# Substitutions in a minibinder against a DUF4258 domain-containing protein

The target was a bacterial DUF4258 domain-containing protein.

Target sequence: MENVKYELSQHALIRLQERKVESAWLEQVITQPEKTEPDPDDPALEHRLAAIAERGYRVLRVVCDPRATPLKIITVHFDRSVKGKL

Starting minibinder sequence: QIIDLSGKTAEEIAELHRQVREAFGPDAAPAFDDDEQEAVRETVSEGLRAGRPALVTVRGVQVEVRVRPGARISHELLDDAVSLALYAVLAAQ

All structures and binding outcomes were estimated computationally, and none was measured.

## D79S

D79S, in binder helix 4, ranked far lower than the starting design, which remained the template for further substitutions. Binder Asp79 had hydrogen-bonded to target His11 and Thr75, packed against His11 and Arg15, and formed a salt bridge with Arg15. With serine, the binder could not be placed reliably. A shorter, neutral side chain probably could not sustain this polar network.

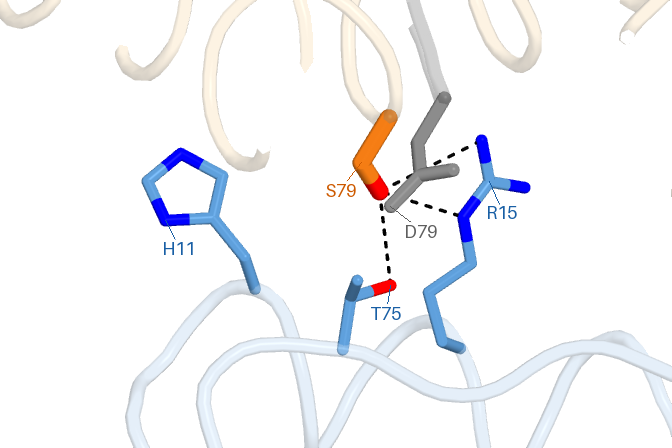
D79S with target His11, Arg15 and Thr75, showing the old side chain in gray, the new one in orange and target residues in blue. Here and below, any dashes link polar atoms that lie close in one sampled model; only those that persist from model to model count as bonds in the text.

## F32L

Predicted affinity was essentially unchanged by F32L, and the template was kept. Neither phenylalanine nor leucine at this binder loop position made a persistent target contact, consistent with a tolerated exchange of hydrophobic side chains.

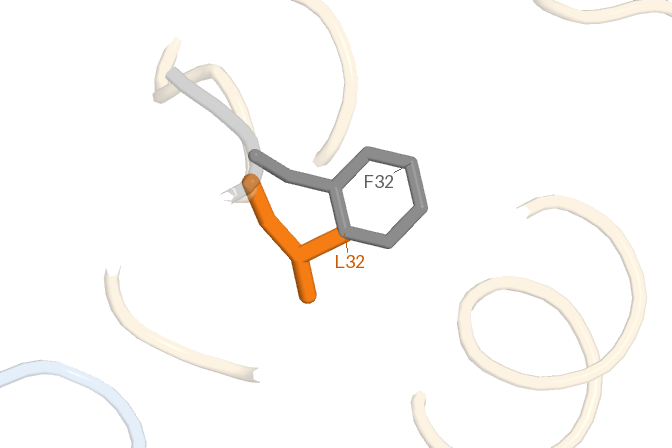
F32L, with no target residue near enough to be drawn.

## P30L

The P30L candidate ranked level with the template and was not adopted. Leucine in binder helix 2 rested against target Lys20, as proline had. Binder Asp27 gained a salt bridge to the same lysine, without evident benefit.

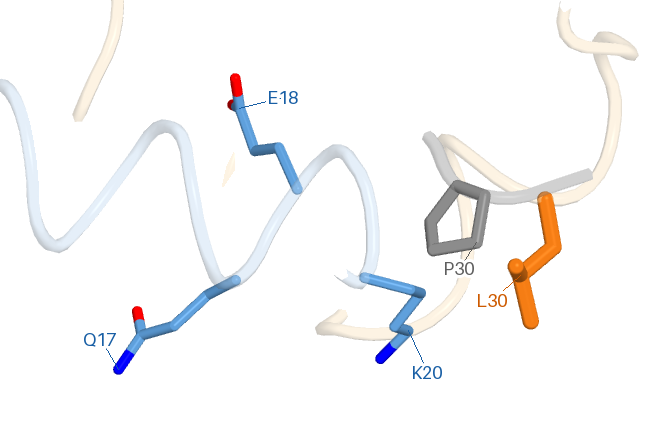
P30L with target Gln17, Glu18 and Lys20.

## E38N and R49D

Together, E38N and R49D in binder helix 3 had a neutral predicted effect and were not retained. Binder Glu38 had paired with target Arg58, packed against Phe78 and Arg80, and hydrogen-bonded to the Arg80 backbone. Asn38 made only hydrogen bonds, to the backbones of target Phe78 and Arg80. Binder Asp49 lost arginine's salt bridge to target Asp41, and binder Arg21 and Asp35 also lost salt bridges. New contacts, including a hydrogen bond from binder His17 to target Arg15, may have compensated.

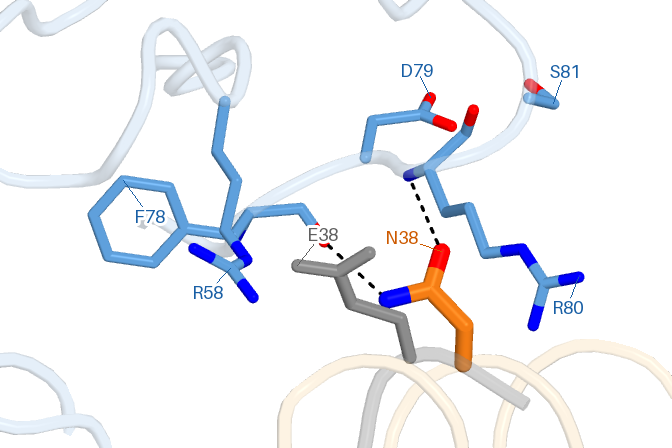
E38N with target Arg58, Phe78, Asp79, Arg80 and Ser81.

## D34A, R41E and Y87I

The candidate combining D34A, R41E and Y87I was predicted to bind worse and was dropped. In binder helix 3, Ala34 still touched target Arg58 but lacked aspartate's salt bridges to Arg55 and Arg58. Binder Glu41 stayed against target His77, exchanging a hydrogen bond there for a salt bridge to Arg15. In helix 4, binder Ile87 lost tyrosine's marginal contact with target Glu18. Removing the charge at position 34 was a plausible cause, although it was not tested alone.

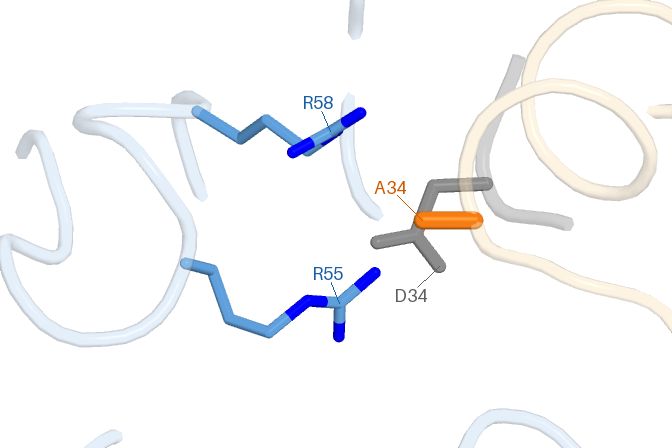
D34A with target Arg55 and Arg58.

## A31E

A31E left the ranking about the same, so the template stood. Neither residue at this binder helix 2 position engaged the target consistently. Binder Glu38 lost its salt bridge to target Arg58 and gained packing against target Asp79.

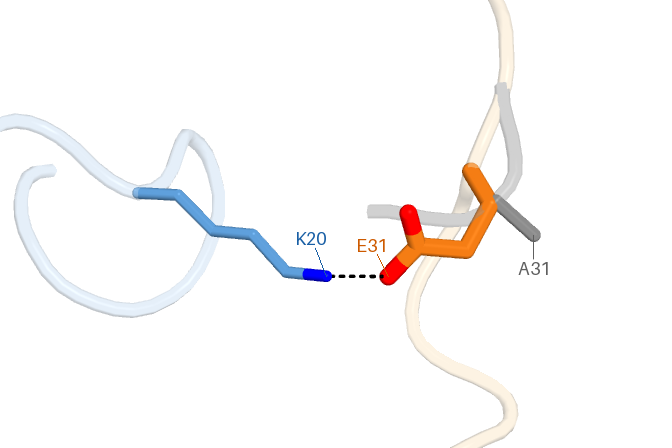
A31E with target Lys20.

## V20E

Predicted affinity increased with V20E, and this candidate became the template. Neither valine nor glutamate at this site in binder helix 1 had a lasting target contact. Elsewhere, binder Pro30 gained packing against target Glu18, and binder Glu38 lost its hydrogen bond to the target Arg80 backbone. These small shifts did not explain the gain.

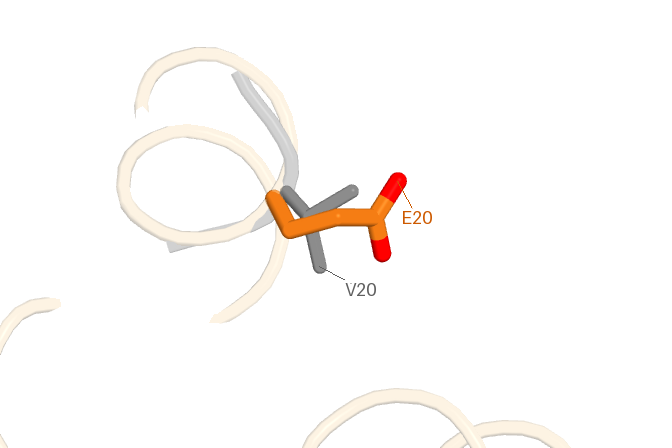
V20E, with no target residue close enough to appear.

## P30L, E38A and H75D

The predicted effect of P30L, E38A and H75D was strongly negative, and the V20E template was kept. No reliable bound arrangement emerged. In the template, binder Pro30 had contacted target Glu18 and Lys20, while binder Glu38 had engaged target Arg58, Phe78 and Arg80. Binder His75, in helix 4, had hydrogen-bonded to target Asp39 and packed against Val63 and Thr75. P30L had been tolerated earlier, which pointed toward the other two substitutions without separating them.

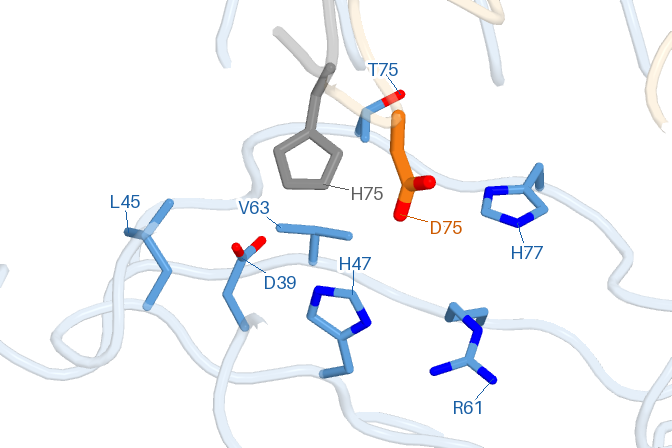
H75D with target Asp39, Leu45, His47, Arg61, Val63, Thr75 and His77.

## H75D

On its own, H75D ranked far worse than the template and was discarded. Binder Asp75 formed a hydrogen bond to target His47, but lost histidine's bond to target Asp39 and its packing against Val63 and Thr75. It also placed a negative charge beside target Asp39. Repulsion and lost packing probably both contributed, and this substitution could have sufficed to cause the preceding candidate's decline.

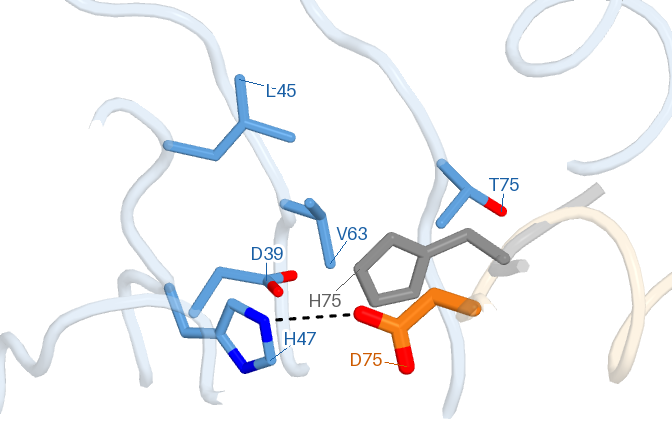
H75D with target Asp39, Leu45, His47, Val63 and Thr75.

## P26E, P30Q and R68A

With P26E, P30Q and R68A, the candidate was predicted to bind better, and all three joined V20E in the template. Binder Gln30 preserved proline's packing against target Lys20 and hydrogen-bonded to the backbone of Glu18, where proline had only packed. Binder loop positions 26 and 68 had no persistent target contact before or after.

Binder Asp27 gained a salt bridge to target Lys20, while the losses included the bridge from binder Arg49 to target Asp41. Glutamine's ability to donate hydrogen bonds may have helped, but the gain could not be assigned to one substitution.

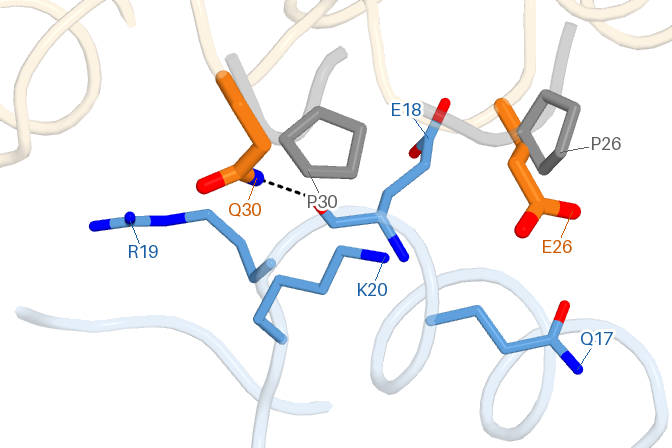
P30Q and P26E with target Gln17, Glu18, Arg19 and Lys20.

## E38Y

E38Y decreased predicted affinity and was not carried forward. In this template, binder Glu38 formed salt bridges with target Arg19 and Arg58. Tyrosine instead lay against target His77, Asp79, Arg80 and Ser81, hydrogen-bonding to Asp79 and Ser81. The contacts of the bulky, neutral ring apparently did not make up for those of glutamate.

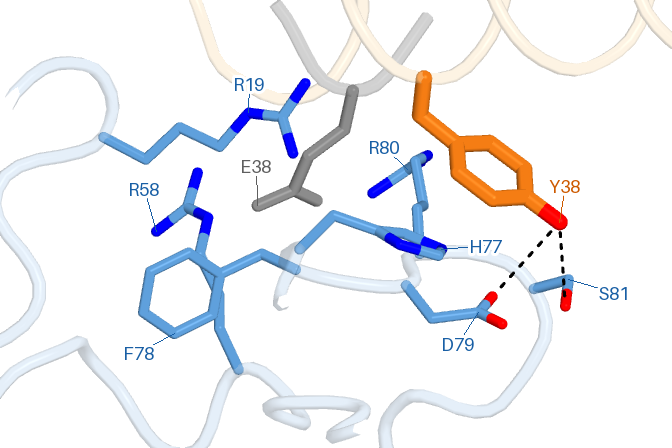
E38Y with target Arg19, Arg58, His77, Phe78, Asp79, Arg80 and Ser81.

## E38Q

The E38Q candidate ranked far lower, leaving the template in place. Glutamine, similar to glutamate in size but uncharged, hydrogen-bonded to target Asp79 and the Arg80 backbone but lost both salt bridges. Binder Asp34 and Asp35 also lost bridges, to target Arg19 and Arg58 respectively. Disruption of this wider acidic cluster may have mattered. Charge at position 38 was not a complete explanation, since tyrosine cost less and asparagine had been tolerated alongside R49D in the starting design.

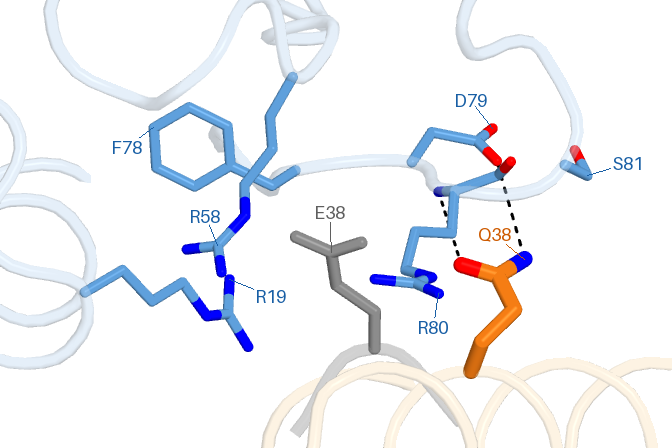
E38Q with target Arg19, Arg58, Phe78, Asp79, Arg80 and Ser81.

## A29E, D34Q and A39M

Combining A29E, D34Q and A39M had a negative predicted effect, and none was kept. In helix 2, binder Glu29 brought a like charge against target Glu18, which alanine had only grazed. Binder Gln34 hydrogen-bonded to target Arg55 and packed against Arg58 and Phe78, but lacked aspartate's salt bridges to Arg19, Arg55 and Arg58. Binder Met39 made fuller contact with target Arg80 than alanine had. Repulsion and lost charge pairing may have outweighed the added packing, though their shares were unresolved.

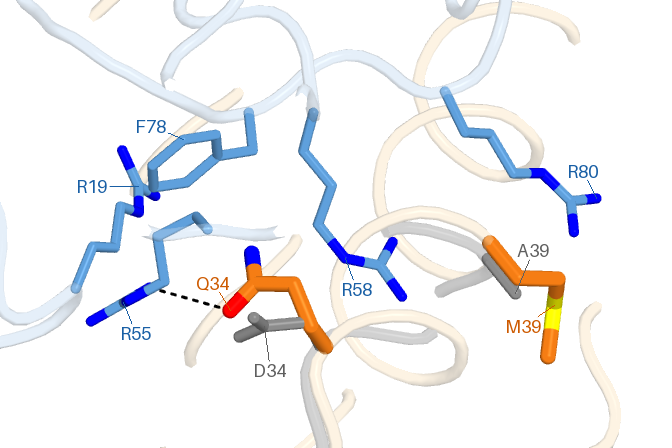
D34Q and A39M with target Arg19, Arg55, Arg58, Phe78 and Arg80.

## D35S

Predicted affinity decreased sharply with D35S, and the template was unchanged. Binder Asp35, in helix 3, had formed a salt bridge with target Arg58, whereas serine only brushed Arg80. Neighboring binder Asp34 also lost its bridge to target Arg19 and its packing against Arg58. The carboxylate at position 35 therefore seemed to help seat the helix against the target's arginines.

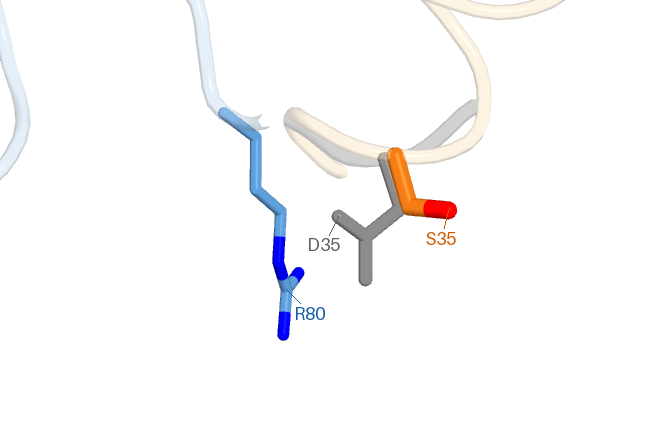
D35S with target Arg80, showing the old binder superimposed on the new pose.

## D27E and D80S

The candidate carrying D27E and D80S was predicted to bind far worse and was set aside. Although glutamate preserved the charge at binder position 27 in helix 2, the longer side chain did not keep the salt bridge to target Lys20. In helix 4, binder Ser80 lost aspartate's faint contact with target His11. These modest changes did not readily explain so large a decline, and neither substitution was tested alone.

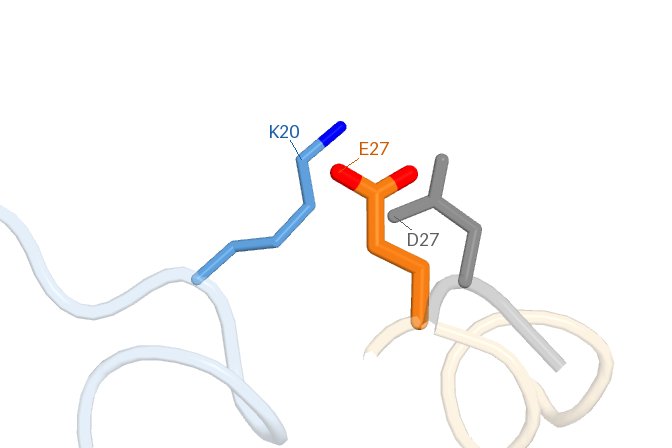
D27E with target Lys20.

## A29L and R41Y

A29L with R41Y ranked higher, and both entered the template. Binder Leu29 packed against target Glu18, which alanine had scarcely reached, without the like charge that glutamate had introduced. Binder Tyr41 gave up arginine's hydrogen bond to target His77 but packed against both His77 and Arg19, and it removed a positive charge near target Arg15.

Binder Arg21 and Gln30 gained hydrogen bonds to target Gln17, while binder Asp27 lost its bridge to target Lys20. Fuller packing and reduced repulsion plausibly explained the gain, which belonged to the pair.

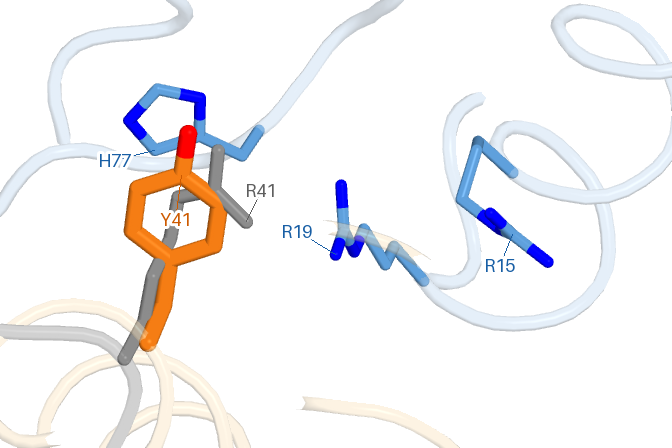
R41Y with target Arg15, Arg19 and His77.

## A39L

A39L made no appreciable difference to predicted affinity and was not adopted. Leucine in binder helix 3 lay against target Arg80, which alanine had only skimmed, but this extra packing brought no evident advantage.

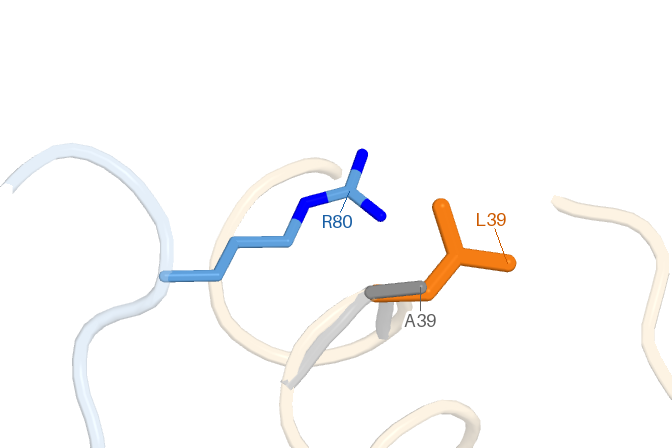
A39L with target Arg80.

## The design with V20E, P26E, A29L, P30Q, R41Y and R68A

The best design overall carried these six substitutions. It ranked far higher than the starting design, and its interface was predicted with confidence.

Final sequence: QIIDLSGKTAEEIAELHRQEREAFGEDALQAFDDDEQEAVYETVSEGLRAGRPALVTVRGVQVEVRVAPGARISHELLDDAVSLALYAVLAAQ

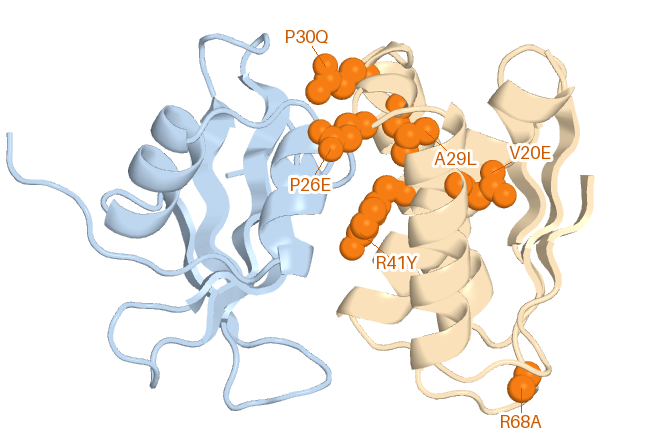
The final complex, with the target in pale blue, the binder in pale orange and side chains that differ from the start as orange spheres.

## What the predictions favored

The predictions favored acidic binder side chains facing the target's arginines. In helix 3 of the final binder, Asp34, Asp35 and Glu38 converged on target Arg58, and Asp34 also reached target Arg55. In helix 4, binder Asp79 paired with target Arg15 and Arg19 and hydrogen-bonded to His11 and Thr75. Binder His75 supplied a ring that both packed against target Val63 and Thr75 and hydrogen-bonded to Asp39. Single substitutions supported keeping binder Asp35, Glu38, His75 and Asp79, whereas the evidence for Asp34 came only from combinations.

Around this core, the favored binder had uncharged side chains along target Gln17 to Lys20: aliphatic Leu29, hydrogen-bonding Gln30 and aromatic Tyr41, each introduced together with other substitutions. Binder Glu20 was also favored, despite having no direct contact to explain it.

The predictions disfavored serine in place of binder Asp35 or Asp79, glutamine or tyrosine at position 38, and aspartate at position 75 beside target Asp39. Less certainly, they argued against an acid at binder position 29 beside target Glu18 and against a neutral residue at position 34. D27E with D80S was strongly disfavored as a pair, and extra bulk at binder position 39 offered no predicted benefit.